The surface that this nanobody covers on its target, a DUF7674 domain-containing protein from Nocardioides, is built from helices. It combines a patch of aromatic and aliphatic side chains with a more polar stretch of threonines, serines and acidic residues.

Target sequence: MSDEYQAFIDAVLEAAPEVGDALRAQGEDTAPDLEIPVLWLGLVGRAVATCLPRMSPDVASRVFGTVEHHLAHGSESMSTAVATGFLESVAGAVSADRLAPDLLAGVLGPESRAYIDAWDQFTLGRSSLEGS

Starting nanobody: QVQLQESGGGLVQAGDSLRLSCTTSGSTSNIAIAGWFRQAPGEEREFGASIGFLGFTRYADSVKGRFTISRDNAKNTVYLQMNSLKAEDTAVYYCAALGILRGGRLGGRTYWGQGTQVTVSS

In silico complex, binder last:
Amino acid sequence: MSDEYQAFIDAVLEAAPEVGDALRAQGEDTAPDLEIPVLWLGLVGRAVATCLPRMSPDVASRVFGTVEHHLAHGSESMSTAVATGFLESVAGAVSADRLAPDLLAGVLGPESRAYIDAWDQFTLGRSSLEGS
Amino acid sequence: QVQLQESGGGLVQAGDSLRLSCTTSGSTSNIAIAGWFRQAPGEEREFGASIGFLGFTRYADSVKGRFTISRDNAKNTVYLQMNSLKAEDTAVYYCAALGILRGGRLGGRTYWGQGTQVTVSS
């Protein structure tokens, strides 16, 4: 289980080393916090949201492909942490006008998009990512 | 599987404050989003506020600035602090939750409490 979180961050940092810089600028370590893994994945999501406007399409695709993989195929604890930590955090950046909706919508995998859409339907009754 | 119990409703005067509580039991580790909805007589149920697992909040425009949603994960409880209450806030308030399914998908089912009456007199 702890190895899943390390594999996740290793893949993200290999694709997008700037996420590591963003985490350190937030005052965080790049090592997983296994005591509170959902919170740590939320901090990673915040860092990714900060970097996303300047990521090349190929880098963004690899980062969000990693997110999609762990959401869809991870253990129950890992997929929950990706959903309620990482995806909650990037969706929050959109709602706070820190990240463009079209930019996030353009990089989400299908399971990641479905999570955010269900959350939006529960609350707003509409997608936060459609232009919209 | 998930049971929600509201408390804290009652009769208050306009301008008063009231705090609602919603305690969850059952498979509570699977609750991704919790929220408060309300329904006045003869009206459709309307969204009031929601809070995600990390504490990300959303508010309907009609309550923004007056209502605050919070959660205490140690107590499995979600709170709605309602300040500066108005007569138009009179409604049955329902706690609601969406759980997370295997594979990280949000809820096949929304869970609802029984509701608690809030009445604001002029």

Nothing here is measured in a laboratory: the structures are predicted, and each effect is judged from the computed interface. Numbering is sequential along each chain and follows no antibody scheme. Each candidate is made from and compared with the current lead, initially the starting nanobody.

## Candidate 1: position 104

The substitution p.Gly104Asp replaces a CDR3 glycine that only grazes target Leu71, Ser79, Ala83 and Tyr115. Predicted affinity is lower, so glycine stays. The variant cannot be placed reliably, but a charged side chain may be hard to accommodate here.

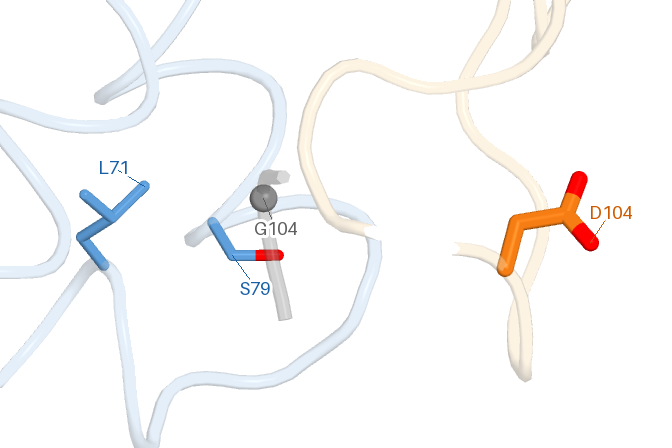
The p.Gly104Asp variant is laid onto the earlier pose, with the old residue gray, the new side chain orange, and target Leu71 and Ser79 blue. These views use one predicted model apiece and draw its polar contacts as dashes; the text goes by what most predictions agree on, which may be fewer bonds.

## Candidate 2: positions 53 and 98

In p.Phe53Lys + p.Leu98Thr, two loops change. CDR2 Phe53 rests on target Val38 and hydrogen-bonds through its backbone to target Glu88, while CDR3 Leu98 lies against target Phe122. The pair lowers predicted affinity and is dropped. No dependable binding arrangement emerges. Both substitutions remove hydrophobic surface, and either could be responsible.

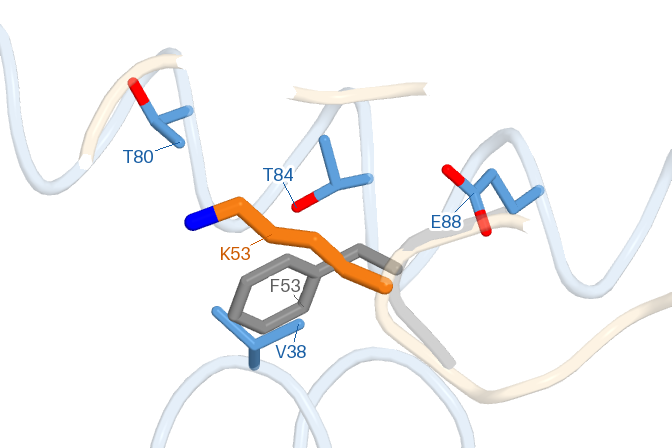
The substitution p.Phe53Lys is shown with target Val38, Thr80, Thr84 and Glu88.

## Candidate 3: position 56

With p.Phe56Leu, an aliphatic side chain replaces a CDR2 ring that leans on target Glu88. Predicted affinity is higher, and this becomes the current lead. Leu56 still touches target Glu88, adds a backbone hydrogen bond to it, and reaches target Gly92 and Trp119. The smaller side chain probably lets the loop settle closer.

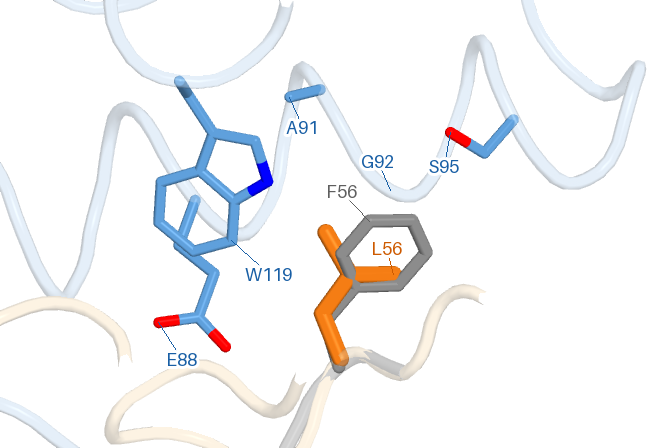
Target Glu88, Ala91, Gly92, Ser95 and Trp119 surround p.Phe56Leu.

## Candidate 4: positions 33 and 53

Next comes p.Ile33Leu + p.Phe53Asn. CDR1 Ile33 sits against target Trp119 and Phe122, and binder Phe53 contacts target Val38 and Glu88. Together they give higher predicted affinity, and both are carried forward.

Leu33 keeps both aromatic partners, while Asn53 gives up target Val38 but retains the backbone bond to Glu88. Elsewhere, binder Leu54 gains target Ser89, and binder Ala96 leaves target Phe122. The loops may fit better, though neither substitution can be credited alone.

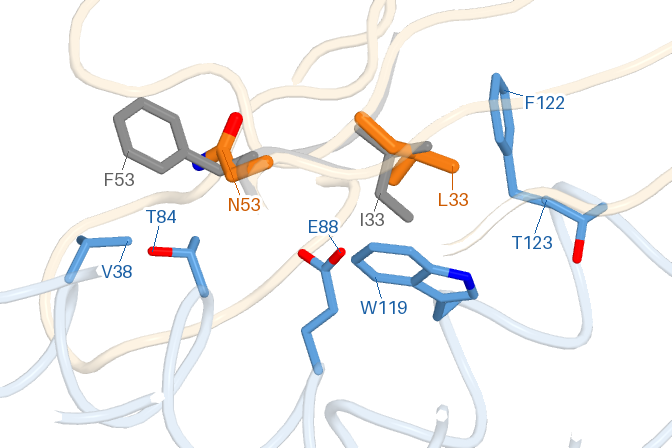
The pair p.Ile33Leu + p.Phe53Asn appears with target Val38, Thr84, Glu88, Trp119, Phe122 and Thr123.

## Candidate 5: position 33

The substitution p.Leu33Pro exchanges the leucine lying on target Trp119 and Phe122. Predicted affinity is much lower, and Leu33 remains. There is no trustworthy complex to inspect. Proline is shorter, restricts the backbone and lacks an amide hydrogen, so it may both distort CDR1 and uncover the target's rings.

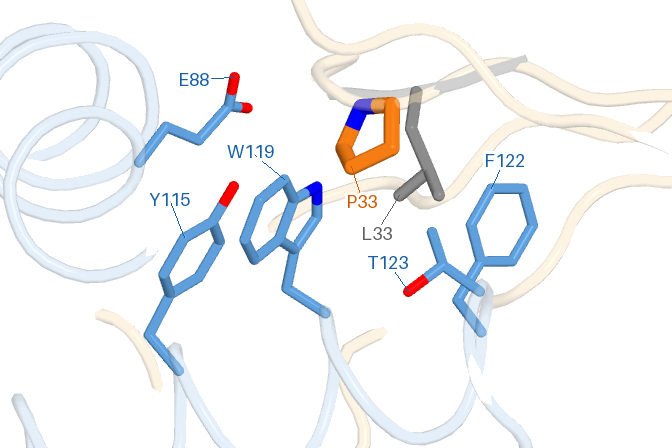
The site of p.Leu33Pro is drawn with target Glu88, Tyr115, Trp119, Phe122 and Thr123.

## Candidate 6: position 108

In p.Gly108Phe, a ring is added at a CDR3 position with no consistent target contact. The result is higher predicted affinity and a new current lead.

Phe108 covers target Ala114, Tyr115 and Ala118, taking over the last two from binder Leu106. Burying this nonpolar patch plausibly explains the gain, although other contacts shift too. Binder Asn30 gains a hydrogen bond to target Thr80, binder Ala32 and Leu54 meet target Tyr115 and Gly42 respectively, and binder Gly55 loses its backbone bond to target Glu88.

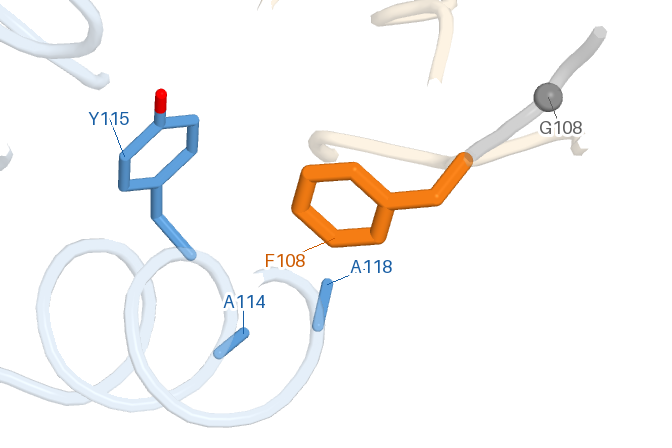
Target Ala114, Tyr115 and Ala118 are shown beside p.Gly108Phe.

## Candidate 7: position 52

CDR2 Gly52 only brushes target Glu88 and Trp119, and p.Gly52Thr gives it a branched side chain. Predicted affinity is far lower, so glycine is retained.

Thr52 presses on target Glu88, and binder Asn53 loses its backbone bond to that residue. Binder Asn30 also loses hydrogen bonds to target Glu76 and Thr80. New contacts from binder Arg58 and Arg102 do not compensate. The added bulk probably pushes the loop out of position.

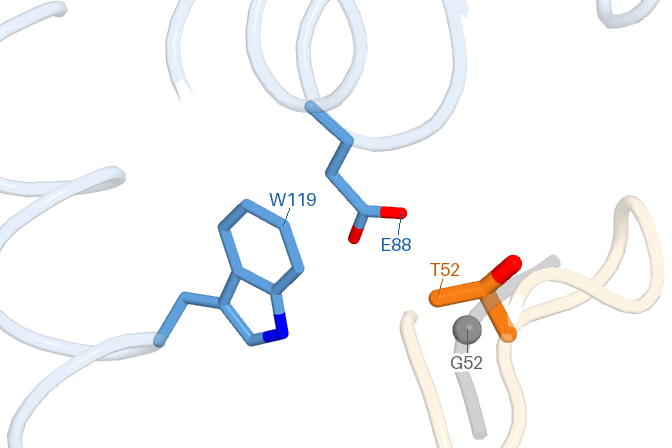
The substitution p.Gly52Thr is drawn with target Glu88 and Trp119.

## Candidate 8: positions 32 and 52

The pair p.Ala32Tyr + p.Gly52Lys enlarges CDR1 Ala32, which touches target Tyr115, and the glycine beside target Glu88 and Trp119. With much lower predicted affinity, it is set aside. Its placement is too uncertain to assign contacts. Crowding at position 52 would agree with the threonine result, but the tyrosine may contribute.

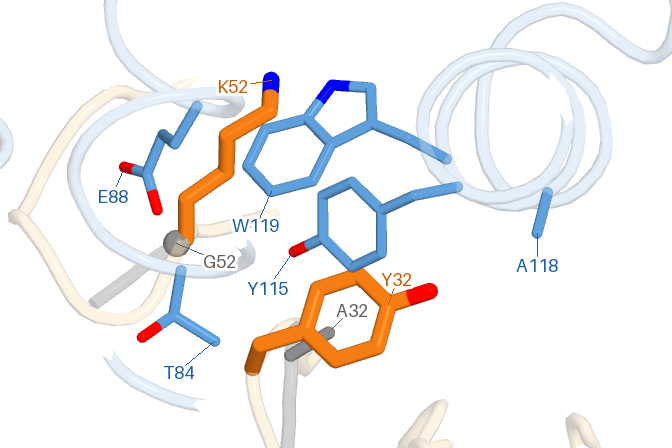
The p.Ala32Tyr + p.Gly52Lys variant is laid onto the earlier pose, with target Thr84, Glu88, Tyr115, Ala118 and Trp119.

## Candidate 9: positions 53 and 108

Here the change is p.Asn53Tyr + p.Phe108Glu. In the current lead, Asn53 touches target Thr84 and bonds to Glu88, while Phe108 covers target Ala114, Tyr115 and Ala118. Predicted affinity comes out far lower, and neither is kept.

Tyr53 meets target Val38 and preserves the backbone bond. Glu108 finds no stable partner, and binder Leu106 returns to the aromatic patch. Binder Leu54 and Leu98 also lose some packing. A carboxylate probably suits this nonpolar surface poorly, though its effect is not isolated.

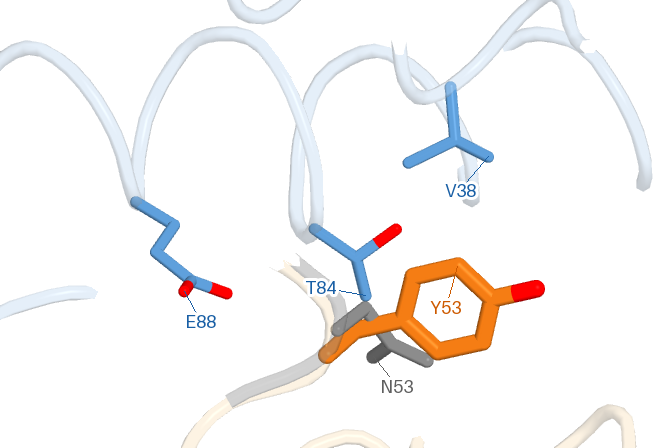
Target Val38, Thr84 and Glu88 accompany p.Asn53Tyr.

## Candidate 10: position 102

The substitution p.Arg102His alters a CDR3 residue that lies against target Glu76 and hydrogen-bonds to target Thr80. Predicted affinity is higher, and histidine joins the current lead.

His102 keeps both interactions and adds target Ser79. Binder Asn53 gains a hydrogen bond to target Thr84, and binder Ile100 contacts target Thr80. A compact polar ring may fit here better than a long, flexible arginine.

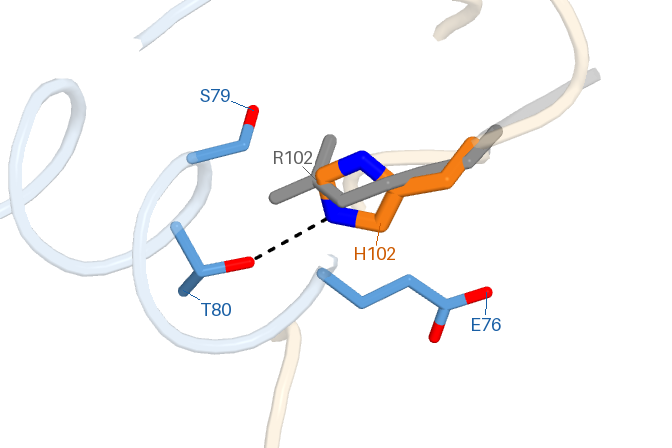
The substitution p.Arg102His appears with target Glu76, Ser79 and Thr80.

## Candidate 11: positions 53 and 54

Two CDR2 neighbors change in p.Asn53Gln + p.Leu54Ile. Asn53 touches and hydrogen-bonds to target Thr84, while Leu54 rests on target Leu39, Gly85 and Glu88. This candidate has higher predicted affinity and becomes the current lead.

Both backbone bonds to target Glu88 persist. Gln53 touches target Thr84 without the hydrogen bond, and Ile54 trades target Gly85 for Val38, Gly42 and Ser89. Broader packing may outweigh the lost bond, but the gain belongs to the pair.

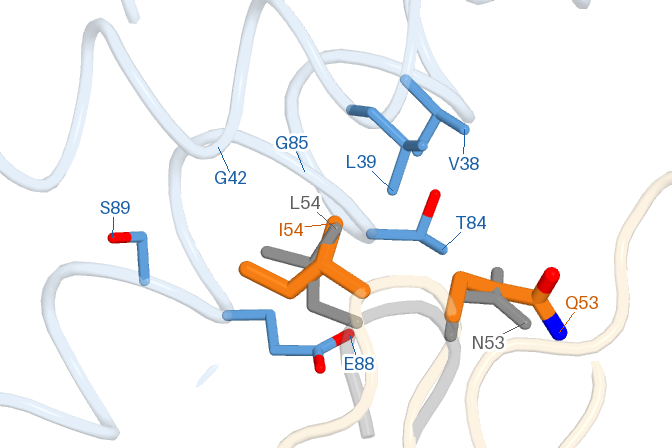
The pair p.Asn53Gln + p.Leu54Ile is shown with target Val38, Leu39, Gly42, Thr84, Gly85, Glu88 and Ser89.

## Candidate 12: position 105

With p.Arg105His, histidine replaces the CDR3 arginine that forms a salt bridge with target Glu111. Predicted affinity is about the same, and Arg105 stays. His105 hydrogen-bonds to that glutamate and packs against it, which may offset the missing salt bridge.

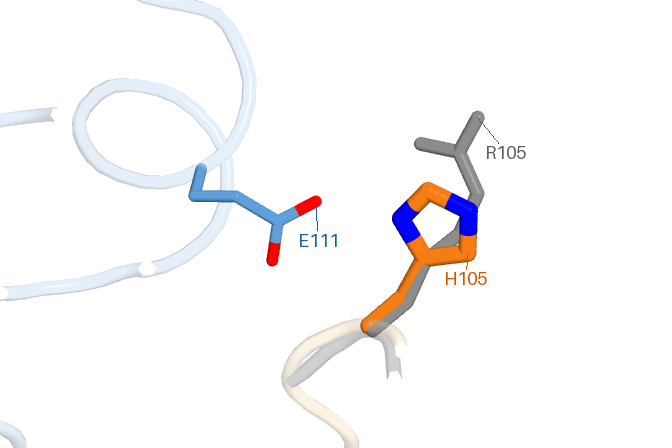
Target Glu111 is drawn beside p.Arg105His.

## Candidate 13: position 98

In p.Leu98Met, the residue replaced lies against target Ala118 and Phe122. This leaves predicted affinity essentially unchanged, so the current lead stands. Met98 has the same partners, and binder Leu106 adds packing against target Glu111. Either hydrophobic side chain seems to fill the space adequately.

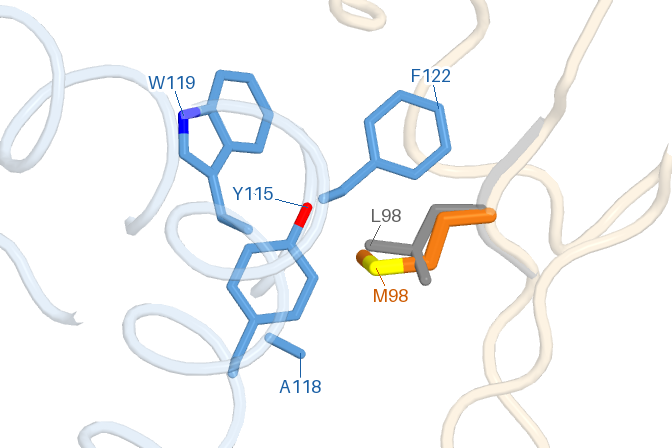
The substitution p.Leu98Met sits among target Tyr115, Ala118, Trp119 and Phe122.

## Candidate 14: positions 52 and 53

The pair p.Gly52Trp + p.Gln53Val replaces the glycine near target Glu88 and Trp119 and the glutamine contacting target Thr84 and Glu88. Predicted affinity is much lower, and both are discarded.

Trp52 touches target Glu88, Ala91, Gly92 and Trp119, and Val53 touches target Val38 and Thr84. However, binder residues 53 through 56 all lose their backbone bonds to target Glu88. As with threonine, bulk at position 52 probably displaces the loop, although valine may share the responsibility.

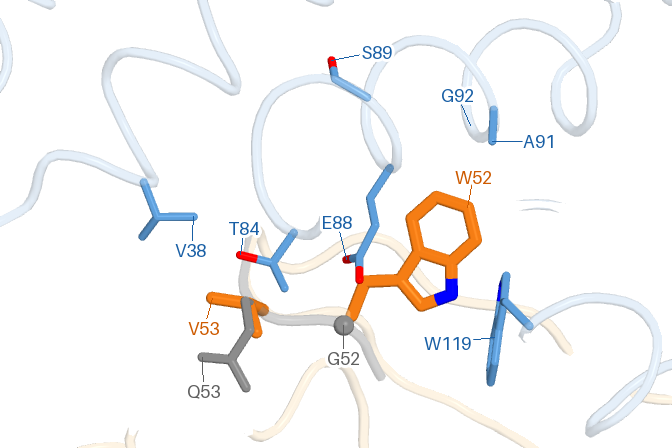
The pair p.Gly52Trp + p.Gln53Val appears with target Val38, Thr84, Glu88, Ser89, Ala91, Gly92 and Trp119.

## Candidate 15: position 110

The substitution p.Thr110Ala trims a CDR3 side chain resting on target Phe122. Predicted affinity is comparable, and threonine is kept. Ala110 still reaches the ring, joined by binder Trp112. This may balance the packing lost between binder Arg58 and target Thr123, and between binder Leu98 and target Ala118.

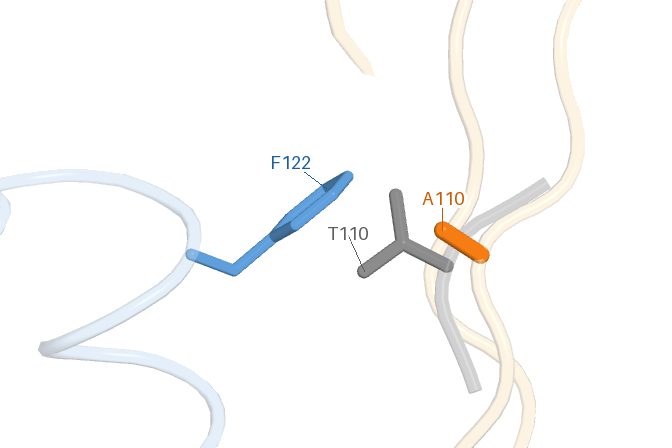
Target Phe122 is shown with p.Thr110Ala.

## What the predictions favor

The best design overall is candidate 11, whose predicted affinity is much higher than the start's and whose interface is modelled with confidence. It carries p.Ile33Leu + p.Phe53Gln + p.Leu54Ile + p.Phe56Leu + p.Arg102His + p.Gly108Phe.

Final nanobody: QVQLQESGGGLVQAGDSLRLSCTTSGSTSNIALAGWFRQAPGEEREFGASIGQIGLTRYADSVKGRFTISRDNAKNTVYLQMNSLKAEDTAVYYCAALGILHGGRLGFRTYWGQGTQVTVSS

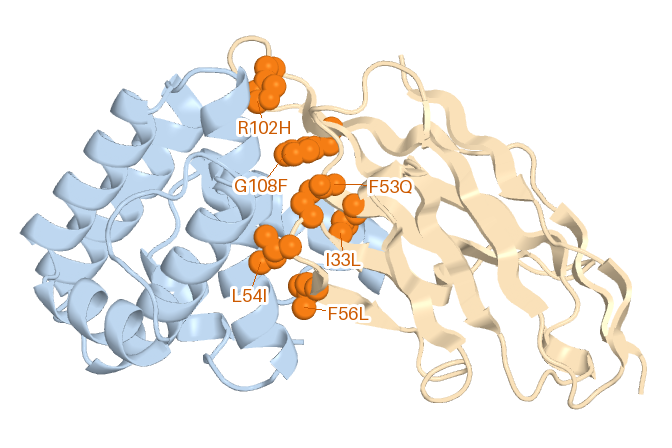
The whole final complex shows the target in pale blue and the binder in pale orange, with side chains that differ from the start as orange spheres.

The predictions favor a CDR2 loop whose backbone, from residue 53 to 56, hydrogen-bonds to target Glu88. The preferred loop has glycine at 52, an amide side chain at 53, and branched aliphatic residues at 54 and 56.

They also favor hydrophobic cover for target Tyr115, Ala118, Trp119 and Phe122, supplied by binder Leu33, Phe108 and either leucine or methionine at 98. Binder position 110 accepts threonine or alanine. Among polar contacts, histidine is preferred to arginine at binder position 102, while either serves at 105. Binder Phe37 and Phe47 rest on target Phe122 and Thr123, and binder Arg58 forms a salt bridge with target Asp120, though these positions are untested.

The predictions argue against proline at binder position 33, aspartate at 104, added bulk at 52 and, less certainly, a negative charge at 108. On this surface, extra packing is expected to help when it leaves the CDR2 backbone within reach of target Glu88.